Biochemist: What are the two sequences?

Structural biologist: The target is hydroxyacylglutathione hydrolase from Gammaproteobacteria: MYQLTTIPALETNYIWLLTNDKQQTVIVDPSTAKPVIDYLSRHSLKPVAILLTHHHDDHTAGVAELVKAYPEILVFGSATIQQKLQLPVHTVHESDKVQLENFDFQVIETPGHTLDHVVYYQAPYLFCGDTLFAGGCGRIFEGTHEQMFNSLKKLYQLPNQTLICCAHEYTLDNFKFALSVLPDDIDLLAQFEKIKELRKDNKITLPTTLELEKRTNLFLRWDDERIQQKLQITDSEQVFSKLRTMKDRF

The starting binder is a nanobody, numbered sequentially along its chain: QVQLQESGGGLVQAGGSLRLSCAASGSISSRYLMGWYRQAPGKEREFVATIYRSGSANYADSVKGRFTISRDNAKNTVYLQMNSLKPEDTAVYYCAVTNPLNIRSVSSVKYWGQGTQVTVSS

Co-folded model of the target and the binder:
């Protein structure tokens, strides 16, 4: 049995914690160290690993201070992260397994947002950083549209009950874009109302489920006939690419 | 360079106990684990248990509840207490230093010990 915890950081970031029944905790994308250290101390939790999805500062800036506070903690990430941090980082690649006590994460490479991007999957938890968001996907800064499309196709194949533990609170803005494309879509309208109520009270909209994202996330709906007709595009990759370009200009 | 020396193997009756020890000479990076793998006659080497410097441990399903791995960080020594031994536990037991990725695969092993024979008679 695992407990999932979120720690808000910076303007939009979430630091994810996954805690097992032995009070051992895995930390994902620590934007900063202090609130994580405070939480671990207050709850008598033992941090055993840090999982890093990609090299951007808002996902890695807390690592050095955490390693100093917890010198036996293991750090996992890309070779790019290892070079950037100059710390002992275990470099991960496609299909690697991170196995610690009863933690058992599968690494999936998801280039697109960055070239070094990876996600960590332990059913039902998917720590997907900036590849997949609720209602959206990451901007493509280093990769190609083809790379991001293929990365999202890999995640699409996961079980529908998968919990999408992404790194940013972008859900409201993502749904505003989605409704600009499909203003009469019933699933989008219903979910948008729920999201507005949560964000009105400054409440987290995450995690979401892959099942819900398949119904509401336009960047996973590349085979949807209504979108294809609206865009006059039937090729799935080109649908994705057009939507990403439209979102970038939105 | 790391050298690993196992001890404590031998012949034991089914239901009995043995304690294996492995002393490491040389410097082991804090990034690596120590553990035990075994090879039964005619079979591939398989994962048994690993332990972190923190004392956190991993076990193969076939040995959970019967085997306990422990370590003494000051002596660079790892131990495997084997209780309720079965004839199918008969194998050469290898001490190992291993990468914390893919620990259930022998491909994660950086350094192997020489091995110590454990024989469990019925």
């Amino acid at each position: 049995m695992y407990q999932l915890t979120t720690i808000p950081a910076l303007e939009t970031n979430y630091i994810w914690l996954l805690t097992n029944d032995k009070q051992q905790t895995v930390i994902v994308d620590p934007s900063t160290a202090k609130p994580v250290i405070d939480y671990l101390s207050r709850h008598s939790l033992k941090p055993v690993a840090i999982l890093l999805t990609h090299h951007h500062d808002d996902h890695t800036a807390g690592v050095a201070e955490l390693v100093k506070a917890y010198p036996e903690i293991l750090v996992f990430g890309s070779a790019t992260i290892q070079q950037k941090l100059q710390l002992p980082v275990h470099t991960v690649h496609e299909s690697d397994k991170v196995q610690l006590e009863n933690f058992d994460f599968q690494v999936i490479e998801t280039p697109g947002h960055t070239l070094d991007h990876v996600v960590y999957y332990q059913a039902p938890y998917l720590f997907c950083g900036d590849t997949l968001f609720a209602g959206g996907c990451g901007r493509i800064f280093e990769g190609t549209h083809e790379q991001m499309f293929n990365s999202l196709k890999k995640l699409y194949q996961l079980p529908n009950q998968t919990l999408i533990c992404c790194a940013h609170e972008y859900t409201l803005d993502n749904f505003k874009f989605a409704l600009s494309v499909l203003p009469d879509d019933i699933d989008l309208l219903a979910q948008f109302e729920k999201i507005k109520e949560l964000r009105k009270d400054n409440k987290i909209t995450l995690p979401t489920t892959l099942e819900l994202e398949k119904r509401t996330n336009l960047f996973l709906r590349w085979d949807d006939e209504r979108i294809q007709q609206k865009l006059q595009i039937t090729d799935s990759e080109q649908v994705f690419s057009k939507l990403r370009t439209m979102k970038d200009r939105f | 360079q790391v050298q690993l020396q196992e001890s404590g193997g031998g012949l034991v009756q089914a239901g009995g106990s043995l304690r294996l020890s492995c002393a490491a000479s040389g410097s082991i990076s804090s990034r690596y684990l120590m553990g035990w793998y075994r090879q039964a006659p005619g079979k591939e080497r398989e994962f048994v248990a690993t332990i972190y410097r923190s004392g956190s441990a991993n076990y193969a399903d076939s040995v959970k509840g019967r085997f306990t791995i422990s370590r003494d960080n000051a002596k660079n020594t790892v131990y495997l207490q084997m209780n309720s031994l079965k004839p199918e536990d008969t194998a050469v037991y290898y001490c190992a230093v291993t990468n914390p990725l893919n620990i259930r695969s022998v491909s994660s092993v950086k350094y192997w010990g020489q091995g110590t024979q454990v024989t469990v008679s019925s």

Biochemist: Where does it sit?

Structural biologist: On target strands bearing Leu74, Phe76 and Asp96 to Val98, and loops bearing Glu72, His90, Val92 and Gln99 to Glu101. All structures here are predicted, and every effect on binding is inferred from them rather than measured.

Biochemist: What does Pro100Thr do in the binder's CDR3?

Structural biologist: It ranks far worse than the starting design. Proline rests against target His90, whereas threonine leaves no reliable binding pose. The ring may hold the loop in shape.

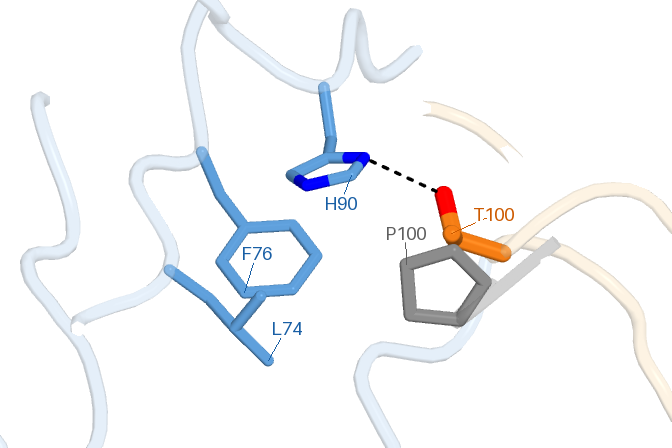
Pro100Thr near target Leu74, Phe76 and His90, with the old side chain gray, the new one orange and target residues blue. Each close-up shows one of several predicted models, with close polar atoms joined by dashes; the discussion ignores those that don't recur across predictions.

Biochemist: And introducing a proline, with Arg104Pro?

Structural biologist: That is expected to reduce affinity sharply. This CDR3 arginine lies against target Gln99, and the variant cannot be placed with confidence. Proline removes the long side chain and restricts the backbone; either could matter.

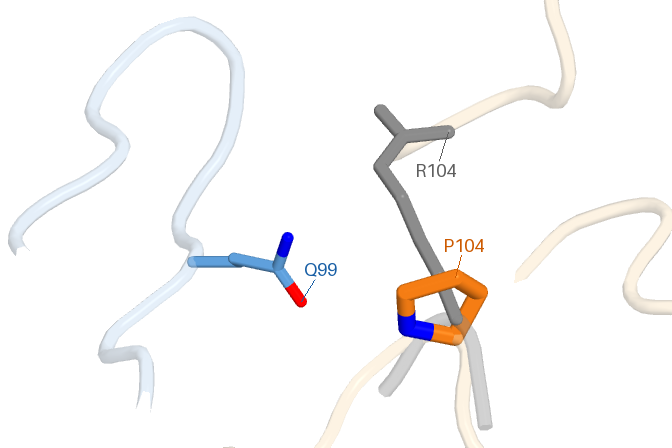
Arg104Pro near target Gln99, with the variant laid onto the earlier pose.

Biochemist: What about Leu101Lys, in the same loop?

Structural biologist: It ranks much worse. Leucine covers a hydrophobic patch of target Phe76, Val92 and Val98, and lysine yields no dependable pose. Burying a charge there is probably costly.

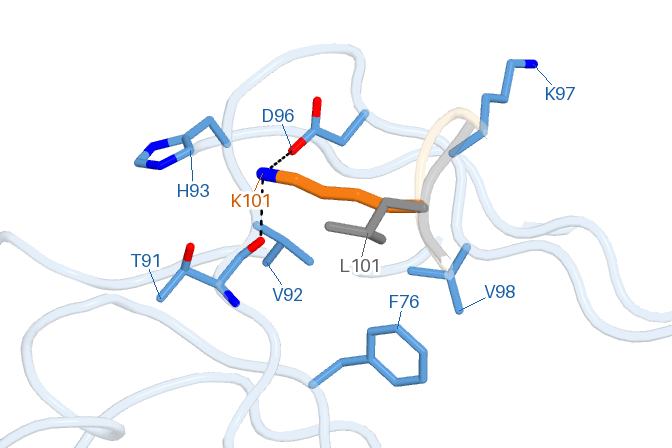
Leu101Lys among target residues including Phe76, Val92 and Val98.

Biochemist: How does Asn58Tyr fare in CDR2?

Structural biologist: It is expected to enhance affinity and becomes the current lead. Asparagine hydrogen-bonds to the backbone of target Glu101, while tyrosine makes no stable contact. The pose shifts: binder Arg31 reaches target Val48, and binder Tyr32 meets target Leu74 and hydrogen-bonds to His90. Binder Tyr52, Ala57 and Pro100 lose contacts with target Leu74, Glu101 and His90, respectively. The benefit seems indirect, arising from the new seating.

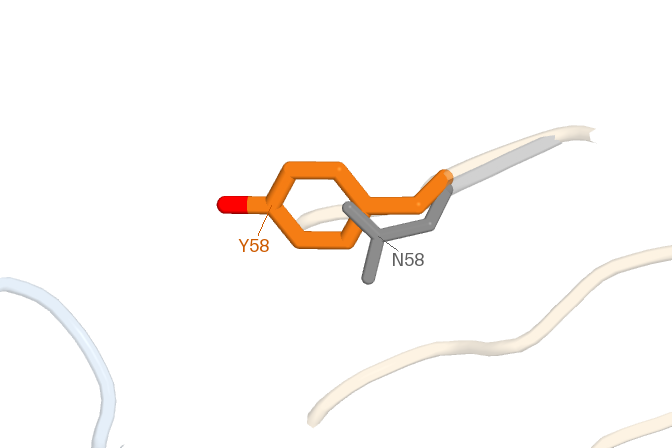
Asn58Tyr, with the old binder laid onto the new pose and no target residue close enough to draw.

Biochemist: With Tyr58 in place, what does Tyr52Phe do?

Structural biologist: Affinity is expected to fall steeply. Phenylalanine preserves this CDR2 position's packing on target Leu100 and Glu101, but lacks the hydroxyl that bonds to the backbone of Gln99. Binder Tyr32 also leaves target Leu74. That hydroxyl looks like an anchor.

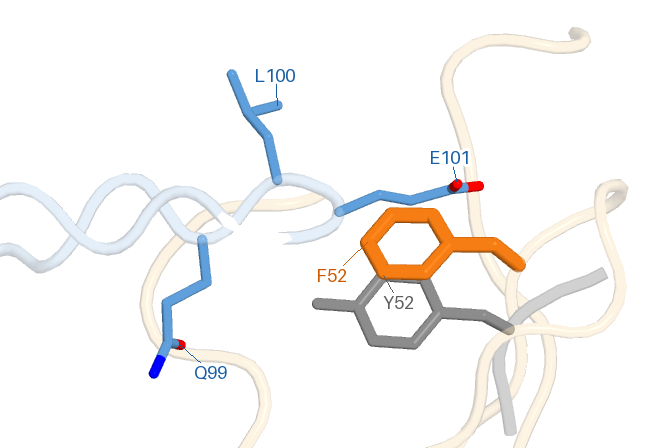
Tyr52Phe beside target Gln99, Leu100 and Glu101.

Biochemist: And Tyr32Leu, in CDR1?

Structural biologist: It ranks worse than the current lead. Tyrosine packs against target Leu74 and hydrogen-bonds to His90; leucine, shorter and nonpolar, holds neither. Binder Asn99 and Leu101 also lose target His90 and Val92, respectively, so the tyrosine may help seat CDR3.

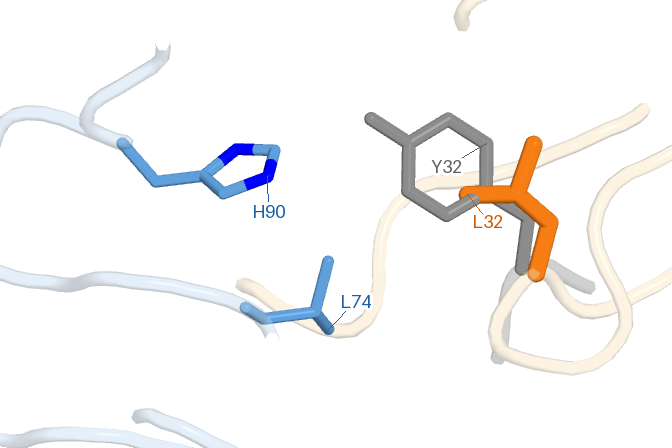
Tyr32Leu near target Leu74 and His90.

Biochemist: What happens with Ser56Thr in CDR2?

Structural biologist: The ranking is essentially unchanged, so serine stays. Both hydroxyl-bearing residues hydrogen-bond to target Glu101, and the extra methyl appears to add nothing.

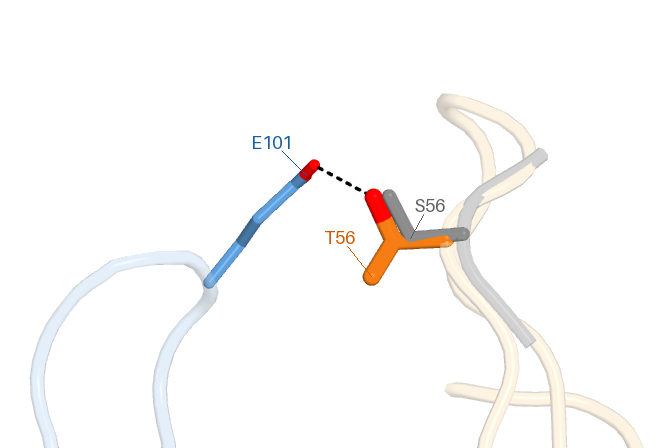
Ser56Thr beside target Glu101.

Biochemist: And the same substitution in CDR1, Ser29Thr?

Structural biologist: It ranks about level with the current lead and is not kept. Serine only grazes target Glu72 and Leu74, and threonine just brushes Glu72. Both seem too short to contribute much.

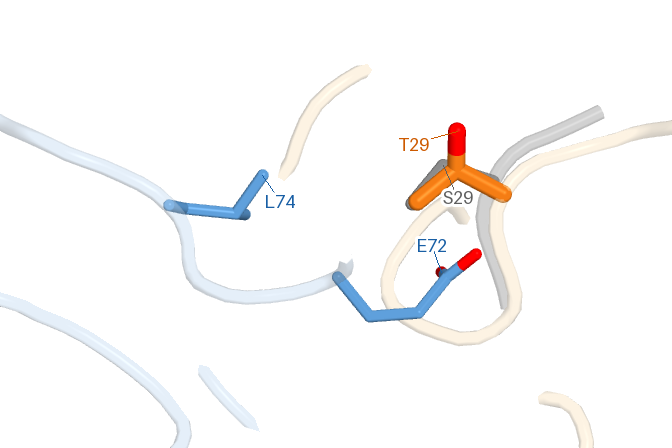
Ser29Thr near target Glu72 and Leu74.

Biochemist: What does Tyr52His do?

Structural biologist: It is expected to reduce affinity. The pose shifts, and histidine lies against target Glu72 and Leu74, giving up the Gln99 backbone bond and the packing on Leu100 and Glu101. Binder Arg31 trades target Val48 and Leu74 for Pro88 and His90. Although polar, histidine probably cannot reach where the tyrosine hydroxyl does.

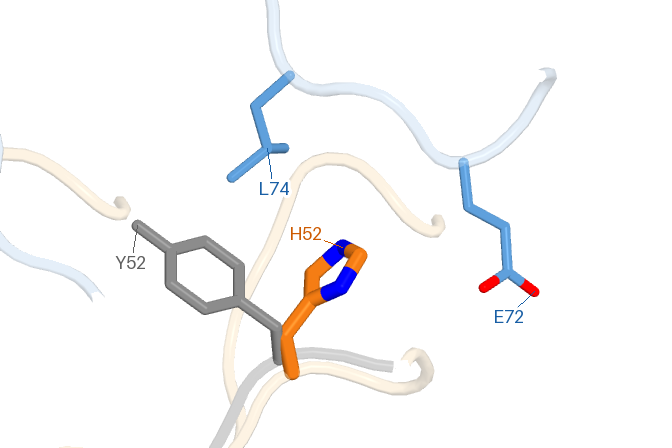
Tyr52His near target Glu72 and Leu74, with the old binder laid onto the new pose.

Biochemist: How about Ser30His in CDR1?

Structural biologist: That variant ranks far worse. Serine hydrogen-bonds to target Glu72; histidine instead leans on it and bonds to the backbone of Pro71. Binder Arg31 moves toward target Pro88 and His90, and both it and Tyr32 lose target Leu74. The larger ring may displace the loop.

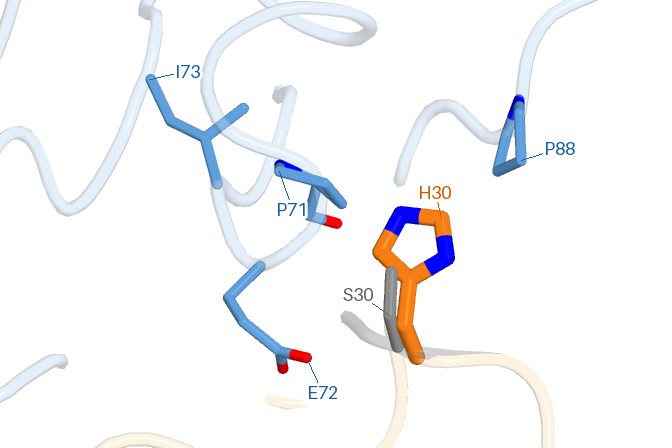
Ser30His near target Pro71, Glu72 and Pro88, with the old binder laid onto the new pose.

Biochemist: Back in CDR3, what of Ile103Met?

Structural biologist: A large reduction in affinity is expected. Isoleucine packs against target Gln99 and bonds to it through its own backbone, while methionine gives no trustworthy pose. Branching next to the backbone may help keep this stretch extended.

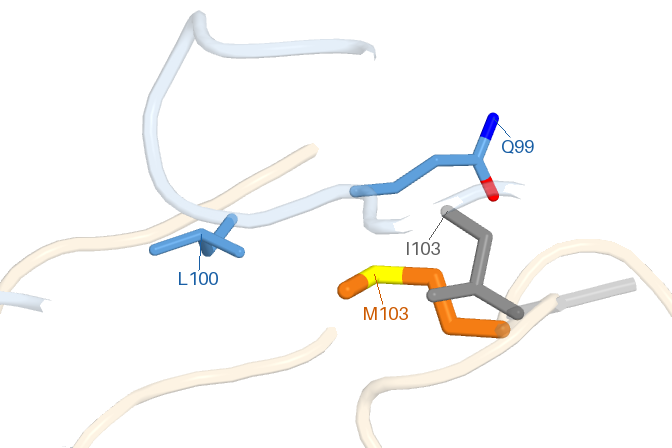
Ile103Met near target Gln99 and Leu100.

Biochemist: And the isomer, Ile103Leu?

Structural biologist: It also ranks much worse. Both contacts with target Gln99 survive, so local contacts don't explain it. Farther away, binder Tyr32 loses target Leu74 and His90, and binder Arg31 leaves target Val48. Leucine, like methionine, lacks beta branching, which fits the idea that loop shape matters.

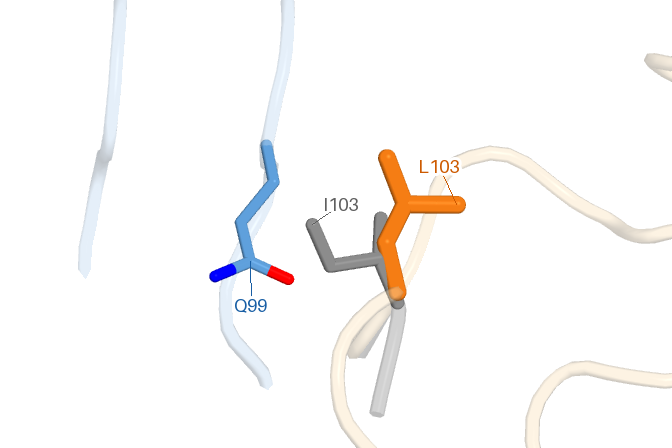
Ile103Leu beside target Gln99.

Biochemist: What about its neighbor, with Asn102His?

Structural biologist: This is expected to reduce affinity greatly. Asparagine hydrogen-bonds to target Asp96 and the Lys97 backbone, and its own backbone pairs with Lys97 too. With histidine, the pose becomes uncertain. A bulkier ring probably cannot reproduce the amide's geometry.

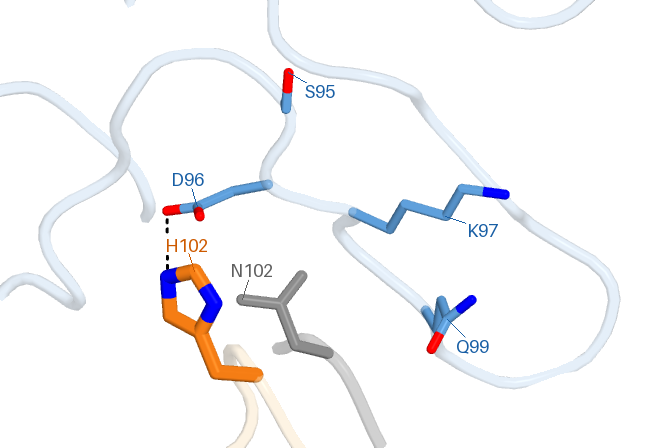
Asn102His near target Ser95, Asp96, Lys97 and Gln99.

Biochemist: How does Arg31Ile do in CDR1?

Structural biologist: It ranks far below the current lead. Arginine stretches across target Val48 and Leu74, whereas isoleucine touches His90 instead. Binder Tyr32 loses target Leu74 and His90, and a new salt bridge from binder Arg53 to target Glu72 apparently fails to compensate.

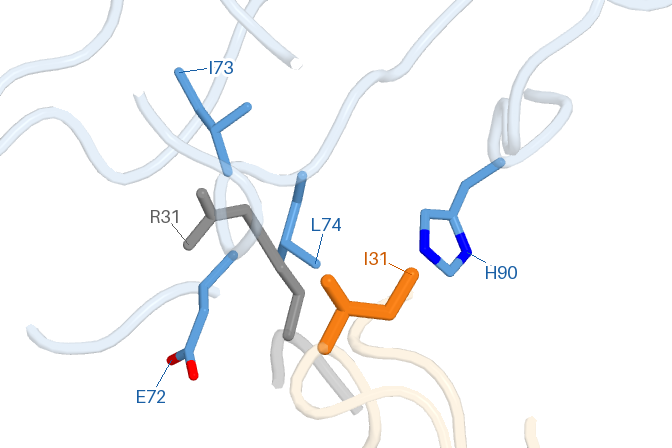
Arg31Ile near target Glu72, Leu74 and His90, with the old binder laid onto the new pose.

Biochemist: And Ser29Tyr?

Structural biologist: It ranks better, and joins Tyr58 in the current lead. Where serine only skims target Glu72 and Leu74, tyrosine packs against both. The ring plausibly fills space that serine and threonine leave empty.

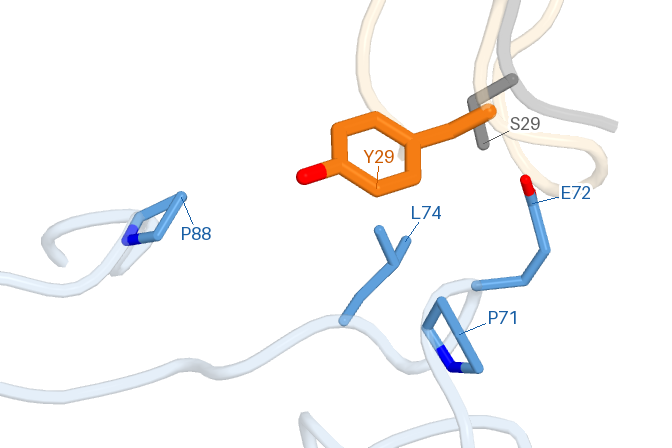
Ser29Tyr near target Pro71, Glu72, Leu74 and Pro88.

Biochemist: On that background, what does Pro100Ile do?

Structural biologist: Expected affinity drops sharply. Binder Pro100 now sits against target Leu74 and Leu100 and pairs backbone to backbone with Gln99. Isoleucine, like threonine, leaves no convincing pose, suggesting that hydrophobicity cannot replace the ring's constraint.

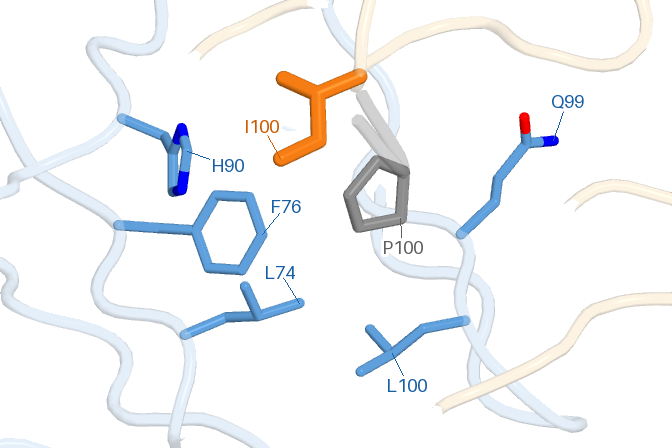
Pro100Ile among target residues including Leu74, Gln99 and Leu100.

Biochemist: And Arg31Leu?

Structural biologist: It ranks far worse. Leucine loses target Val48 and Leu74 and finds no lasting partner. The hydrogen bonds from binder Ser30 to target Glu72 and from binder Tyr32 to target His90 disappear, although the Arg53 salt bridge appears again. Both branched replacements may lack arginine's reach, though its charge could matter too.

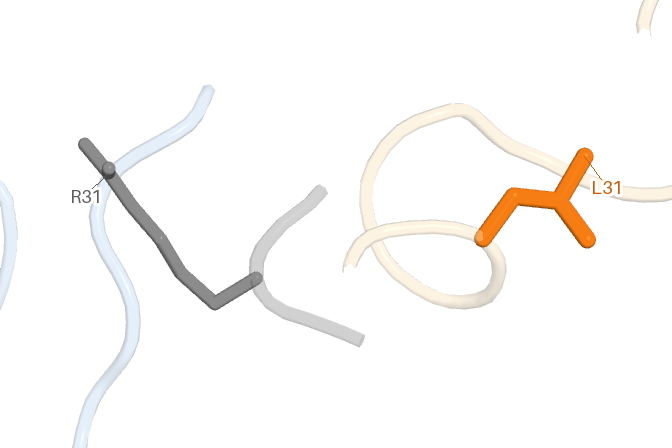
Arg31Leu, with the old binder laid onto the new pose and no target residue close enough to draw.

Biochemist: Which design is best overall?

Structural biologist: Ser29Tyr/Asn58Tyr, which ranks far better than the start, with a moderately confident predicted interface: QVQLQESGGGLVQAGGSLRLSCAASGSIYSRYLMGWYRQAPGKEREFVATIYRSGSAYYADSVKGRFTISRDNAKNTVYLQMNSLKPEDTAVYYCAVTNPLNIRSVSSVKYWGQGTQVTVSS

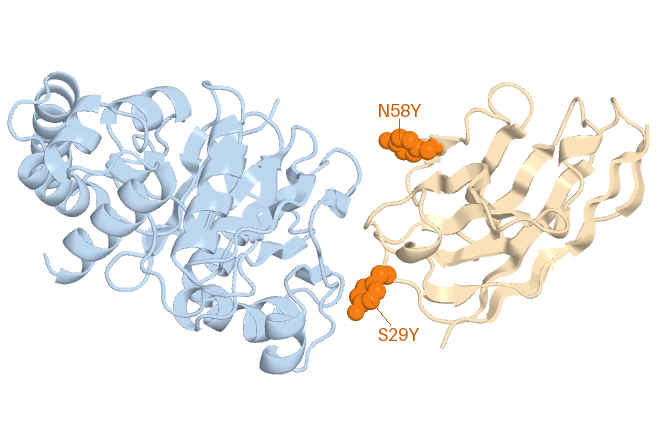
The final complex, with the target pale blue, the binder pale orange and the substituted side chains as orange spheres.

Biochemist: So what does this target want from a binder?

Structural biologist: The predictions favor a precisely shaped CDR3 along target Asp96 to Gln99: proline at binder position 100, hydrophobic leucine at 101, a small amide at 102 and beta-branched isoleucine at 103. In CDR2, they favor Tyr52 for its bond to the target backbone, serine or threonine at 56 facing target Glu101, and Tyr58, apparently for the pose it promotes. In CDR1, they favor Tyr29, the long Arg31 and Tyr32 around target Leu74, with the small Ser30 bonding to target Glu72.

They disfavor charge at binder position 101, proline at 104, bulk at 30 or 102, and shorter hydrophobic residues at 31 or 32. Even conservative substitutions at 52 and 103 are predicted to be costly.